Student: The site's only cysteine catches my eye, on a helix close to a methionine and a phenylalanine. It belongs to our target, an AraC family transcriptional regulator from Psychrobacter.

Target sequence: MQTLTALLFDDFETLDLFGPIEMFGCLPEHYRLQFASLNGGIIHSKHGVAMQTVAVSELAHQTDILLMVGGMVLASKSITDHFCRR

Starting minibinder, 92 residues: GLDDLPFNLIQIVISVRIDPGGEPVLRFIVRPVNPRKPDPEAEAALIALFKKRFGDNVEFVLDDDDPSLTDDEKKAFRSPEREELLRALRAQ

This is the structural model for those sequences.
């Protein structure tokens, strides 16, 4: 069992958090999930999803993995054409 | 620096690749920034679960220097927001 703490910041890309979190959350026998920000409090995603967080300094001692939220690469026009045809 | 942190610091980039005539492939690119405690059993379980769920339509890239990484994937790791966050963590 490892504790994974996601580190959020204001206007984070919504999928950048929830993509990885869905992945790790499917394995509760391996990962315990927590949510942090630099100062704690409520953090909003770019699309208005509100997340309650704890200051990272308060969670660091119990954290095994700190996930920095960031990075999604969408494919080219080909992906859009593929999904739009379905 | 970053080696002083009491935890493994990682970043994940999500990418979608479509081969000509193929199904979309979801790529999970795990970048270890300061890996100190690898857990191969947990990593294998994660890969196995997503392979079971998506079959051949999921890939995991566990190194940030893998030759299969595109320029856009590499750029996603170097955003200004990430650099500000790293600076703030060092100040903690």
């Amino acid at each position: 069992m490892q504790t994974l703490t996601a580190l959020l910041f204001d206007d984070f890309e919504t999928l950048d958090l929830f993509g990885p979190i869905e992945m790790f959350g499917c394995l509760p026998e391996h990962y315990r999930l927590q949510f942090a920000s630099l100062n704690g409090g409520i953090i909003h995603s770019k699309h208005g999803v509100a997340m309650q967080t704890v200051a990272v300094s308060e969670l660091a001692h119990q954290t095994d993995i700190l996930l920095m939220v960031g990075g999604m690469v969408l494919a080219s026009k080909s992906i859009t054409d593929h999904f739009c045809r379905r | 620096g970053l080696d002083d942190l009491p935890f493994n610091l990682i970043q994940i980039v999500i990418s979608v690749r479509i081969d000509p005539g193929g199904e979309p492939v979801l790529r999970f690119i795990v970048r270890p920034v300061n890996p100190r405690k690898p857990d191969p059993e947990a990593e294998a379980a994660l890969i196995a679960l997503f392979k079971k769920r998506f079959g051949d339509n999921v890939e995991f890239v566990l190194d940030d220097d893998d030759p299969s990484l595109t320029d856009d994937e590499k750029k996603a790791f170097r955003s200004p927001e990430r650099e500000e966050l790293l600076r703030a963590l060092r100040a903690q």

Tutor: Every structure and binding outcome here is a computer prediction, with nothing measured. Each variant is compared with the parent, the best binder so far.

Student: What does Ala45Phe/Ala76Phe/Gln92Arg do?

Tutor: It is expected to hurt. Neither the starting binder nor this variant, with bulkier side chains on two helices and the tail, docks convincingly, so contacts cannot explain why.

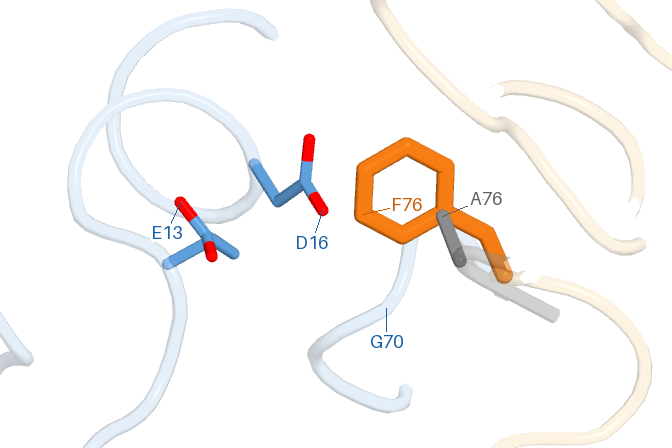
Ala76Phe near target Glu13, Asp16 and Gly70, old binder overlaid on the new pose, with the old side chain gray, the new orange and target residues blue. The close-ups each come from a single predicted structure, whose polar contacts are dashed; some don't hold up in repeat predictions, and the text doesn't count them.

Student: And Val16Ile/Asp39Glu?

Tutor: The prediction hardly moves. These conservative swaps, in the first strand and a loop, leave the placement uncertain, and we keep the starting binder.

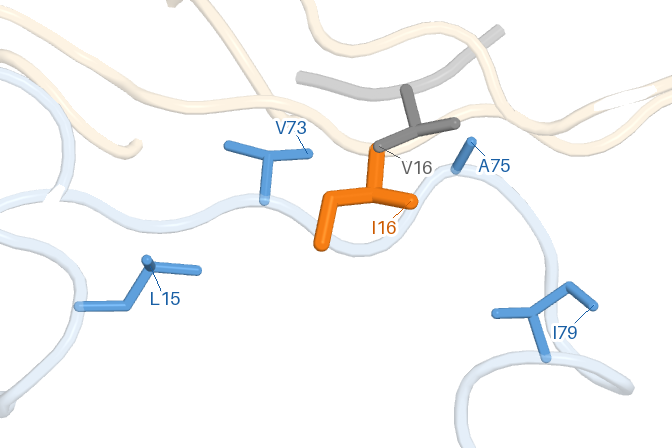
Val16Ile near target Leu15, Val73, Ala75 and Ile79.

Student: How about Asn8Ile/Phe50Thr/Arg82Met?

Tutor: The modelled interface improves, giving a new parent with a definite pose. Binder Ile8 forms backbone hydrogen bonds with target Asp64 and Leu66, pairing strand with strand. From the binder's helices, Thr50 meets target Met23, and Met82 meets target Met68 and Gly70. Isoleucine favors strands and methionine suits a greasy surface, but the credit cannot be divided.

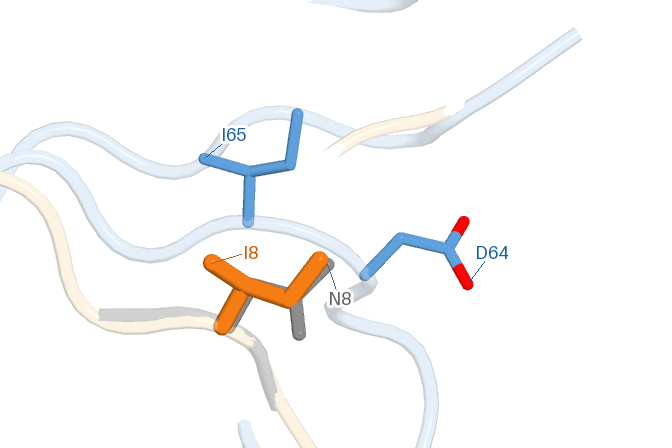
Asn8Ile beside target Asp64 and Ile65.

Student: What of Ile8Leu/Val16Tyr/Arg53Leu?

Tutor: The modelled interface deteriorates, and the pose becomes unreliable. In the parent, binder Ile8 pairs with the target's strand, Val16 bonds to the backbone of target Val73 and Ala75, and Arg53 rests against target Cys26. Any of the three mutations could be responsible.

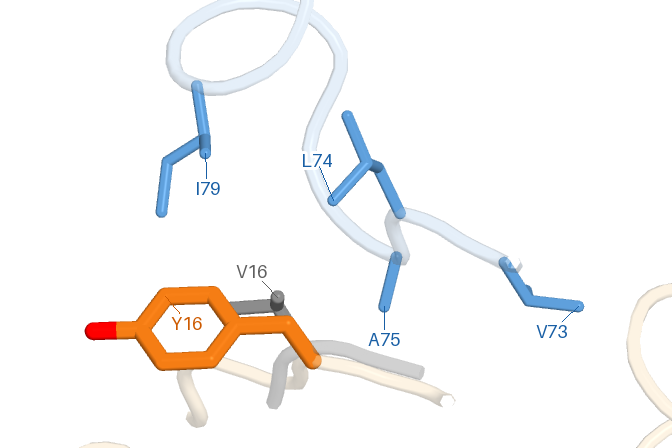
Val16Tyr near target Val73, Leu74, Ala75 and Ile79.

Student: And Ile10Ser/Glu73His/Leu85His?

Tutor: That is expected to hurt badly, and no dependable pose remains. Binder Ile10 normally lies against target Ile65 and Leu67 while bonding to the backbone of Leu66 and Met68. Small, polar serine probably fills that spot poorly. The histidines also replace residues touching target Val73 and Phe9.

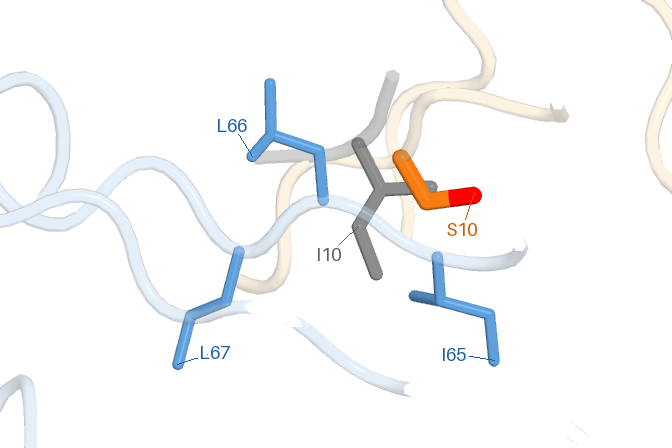
Ile10Ser beside target Ile65, Leu66 and Leu67.

Student: What happens with Ile8Tyr/Asp72Glu/Leu85Glu?

Tutor: The modelled interface is about as good as before, so the parent stays. Binder Tyr8 keeps the backbone bonds and touches target Ile65. Binder Glu85 retains target Phe9 and adds Met68, while Glu72 grazes target Leu74 instead of Val73. Losses along the binder's first strand, at target Met68 and Gly71, may offset the gains.

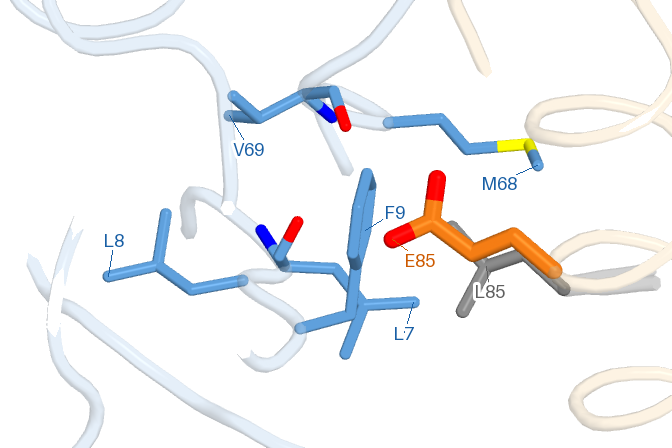
Leu85Glu near target Phe9, Met68 and Val69.

Student: Where does Ile14Val/Val16Ile/Leu49Ala lead?

Tutor: It is expected to help, and becomes the parent. The pose shifts. Binder Val14 still touches target Leu15 and Pro20, but its backbone bonds to Asp16 instead of Gly71 and Val73. Binder Ile16 loses its backbone pairing, and Ala49 keeps target Leu27 but releases Cys26. Smaller side chains may let the binder resettle, with its Phe7 reaching target Phe83 and its Ile10 reaching target Phe24.

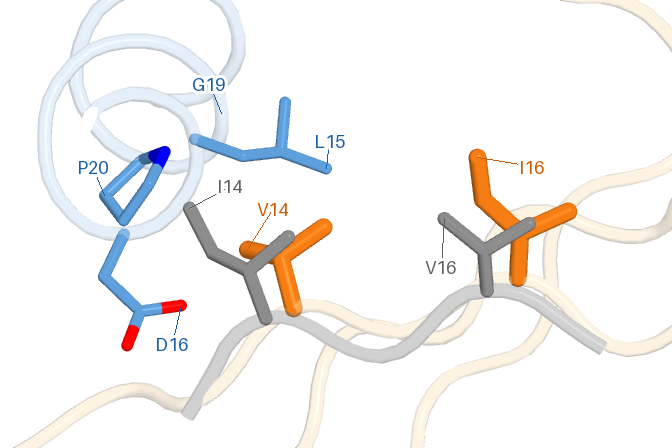
Ile14Val/Val16Ile near target Leu15, Asp16 and Pro20, old binder overlaid on the new pose.

Student: What about Ile8Phe/Val14Lys/Leu46Lys?

Tutor: The modelled interface deteriorates sharply, leaving no credible docking. Besides altering the paired strand at position 8, this puts charges where binder Val14 meets target Leu15 and Pro20, and where binder Leu46 covers target Met23, Phe24 and Leu27. Burying lysines there is probably costly.

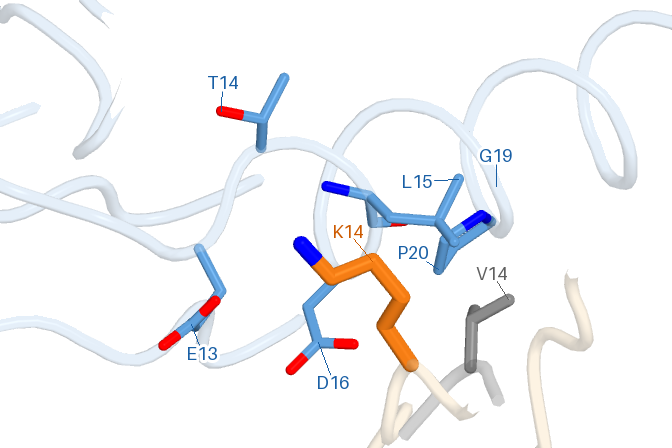
Val14Lys near target Leu15, Asp16 and Pro20, variant overlaid on the parent's pose.

Student: And Ile8Tyr/Ile12Gln/Ala42Lys?

Tutor: Expect it to hurt greatly, with the placement again uncertain. Binder Ile12 sits among target Pro20, Phe24 and Leu67, unwelcoming neighbors for glutamine's amide. Since an earlier variant tolerates Tyr8, I suspect Gln12, though Lys42 replaces an alanine skimming target Tyr31 and may contribute.

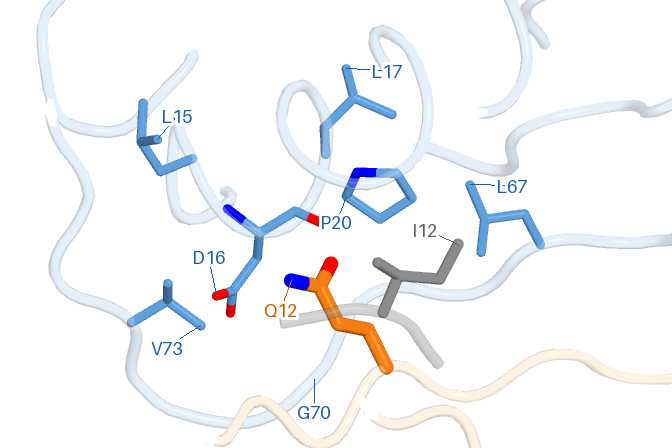
Ile12Gln near target Leu15, Pro20 and Leu67.

Student: How does Phe7His/Val13Tyr fare?

Tutor: The modelled interface deteriorates severely and the pose is lost. Binder Phe7, in a loop, spans target Thr63, Asp64, Leu66 and Phe83, and histidine is smaller and more polar. Binder Val13 only brushes target Asp16, where tyrosine might be too bulky.

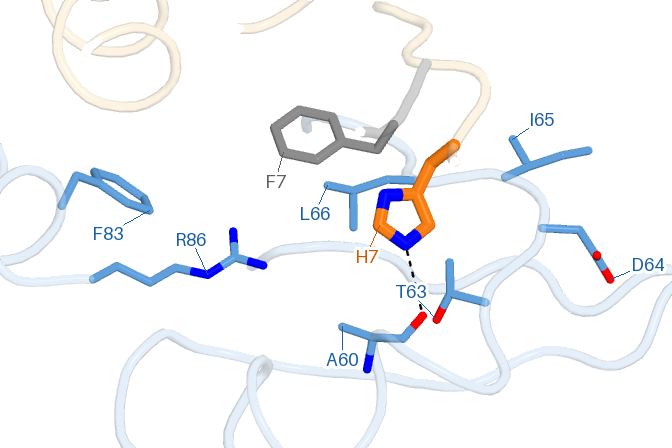
Phe7His near target Thr63, Asp64, Leu66 and Phe83.

Student: And Ile8Leu/Gln11Met/Leu46Asn?

Tutor: This is expected to hurt a great deal, and docking is inconclusive. Binder Gln11 makes only glancing contact with target Leu67 and Met68, whereas Asn46 brings a polar group to the oily patch at target Met23, Phe24 and Leu27. That seems a likely cause, although both variants carrying Leu8 lose their pose.

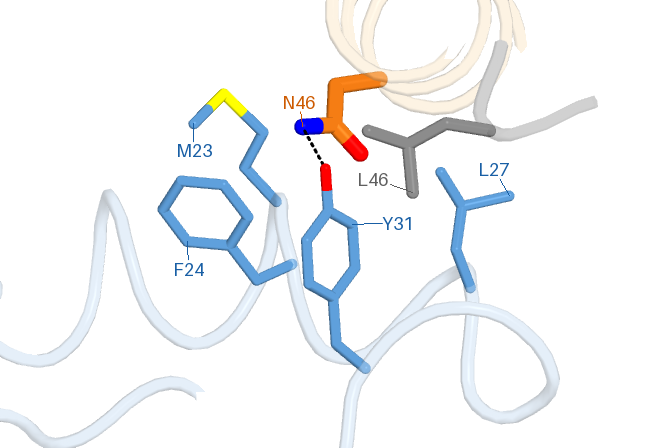
Leu46Asn beside target Met23, Phe24, Leu27 and Tyr31.

Student: What comes of Arg53Gln/Phe60Lys/Glu81Gln?

Tutor: The modelled interface deteriorates, and the pose shifts. Binder Gln53 still touches target Cys26 but lacks the charge for arginine's salt bridge to Glu22. Binder Lys60 gives up phenylalanine's contact with target Met23. Binder Gln81 keeps target Phe9 but loses hydrogen bonds to the backbone of Gly71, Met72 and Val73. Each loss could matter.

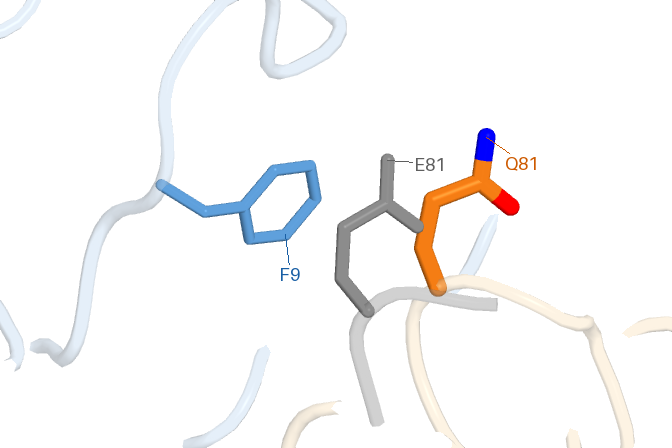
Glu81Gln beside target Phe9, old binder overlaid on the new pose.

Student: And Pro38Val/Leu85Phe?

Tutor: The pair is expected to help, and we carry it forward. Binder Phe85, on the third helix, keeps target Met68 and reaches Thr80, although binder Ile12 and Glu81 shed some contacts. The broader ring plausibly covers more surface. Loop position 38 stays clear of the target, but an indirect effect is possible.

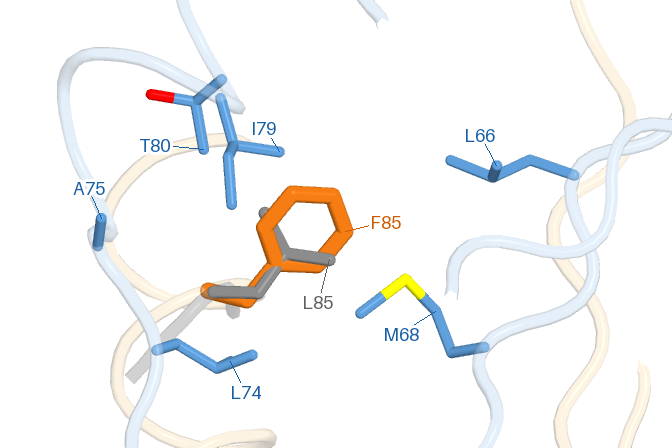
Leu85Phe near target Leu66, Met68 and Thr80.

Student: What does Val13Asn/Glu84Ala change?

Tutor: The modelled interface improves, making this the parent. Where valine merely grazes target Asp16, binder Asn13 nestles against it and forms a hydrogen bond, as suits an amide facing a carboxylate. Binder Ala84 gains a faint contact with target Ala75 and may share the credit.

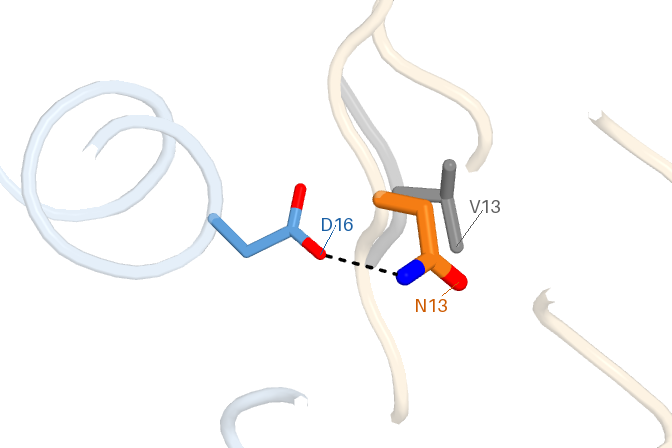
Val13Asn beside target Asp16.

Student: How about Glu23Gln/Asp64Glu/Glu81Ser?

Tutor: These are expected to help, and are kept. Binder Ser81 touches target Phe9 instead of Met72 and Val73, and binder Phe7 picks up target Thr63. Binder positions 23 and 64 make no lasting target contact either way, so the contacts explain little of the gain.

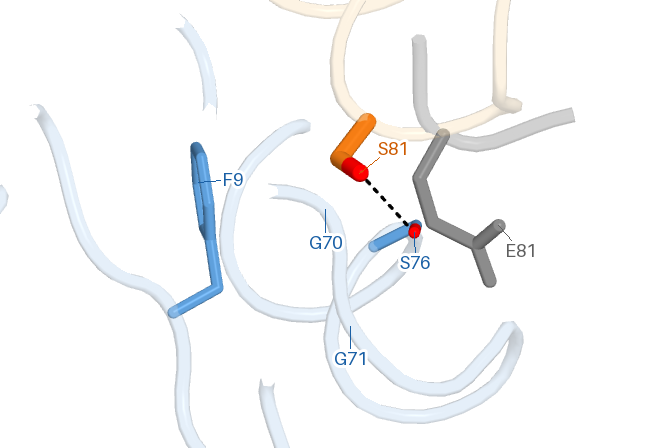
Glu81Ser near target Phe9, Gly70, Gly71 and Ser76, old binder overlaid on the new pose.

Student: And Ile12Val/Leu46Tyr?

Tutor: The modelled interface deteriorates steeply, although a pose survives. Binder Val12 keeps target Pro20 and Leu67 but no longer reaches Phe24. Binder Tyr46 keeps target Met23 and Phe24 but loses Leu27. One side chain shrinks and the other grows, so shape probably matters here alongside greasiness.

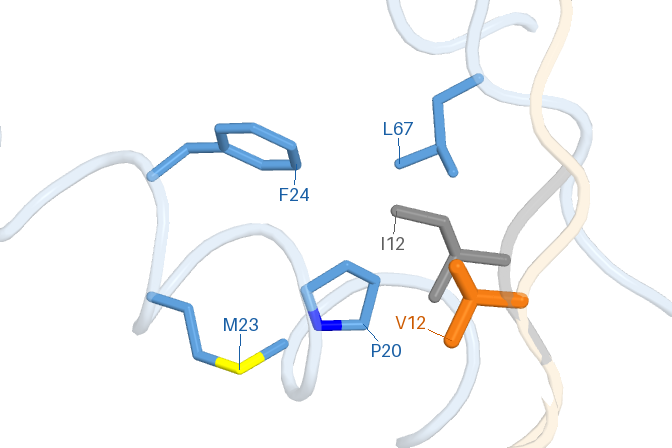
Ile12Val near target Pro20, Met23, Phe24 and Leu67.

Student: Which design comes out best?

Tutor: The parent that last gains Glu23Gln/Asp64Glu/Glu81Ser. It also carries Asn8Ile/Phe50Thr/Arg82Met, Ile14Val/Val16Ile/Leu49Ala, Pro38Val/Leu85Phe and Val13Asn/Glu84Ala. Its modelled interface is confident and far better than the start's.

Final sequence: GLDDLPFILIQINVSIRIDPGGQPVLRFIVRPVNPRKVDPEAEAALIAATKKRFGDNVEFVLDEDDPSLTDDEKKAFRSPSMEAFLRALRAQ

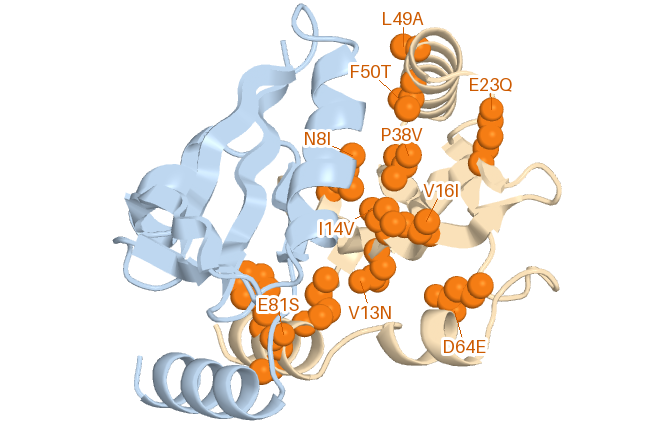
The final complex, target pale blue and binder pale orange, with side chains that differ from the start as orange spheres.

Student: So what does this target want from a binder?

Tutor: The predictions favor a strand whose Ile8 and Ile10 pair with the backbone of target Asp64, Leu66 and Met68, surrounded by well-fitted hydrophobic side chains. Binder Phe7 lies by target Leu66, Ile12 among target Pro20, Phe24 and Leu67, and Val14 by target Leu15. Binder Leu46 covers target Met23, Phe24 and Leu27, helped at Met23 by binder Thr50 and Phe60, while binder Met82 and Phe85 cover target Met68.

The favored polar residues face the target's acids: binder Asn13 at Asp16, and binder Arg53 at Glu22, beside Cys26. Small side chains suit binder positions 49 and 81.

Since mutations come in groups, the warnings are inferences, but the predictions favor avoiding polar or charged side chains at binder positions 7, 10, 12, 14 and 46, and shrinking Ile12 while enlarging Leu46.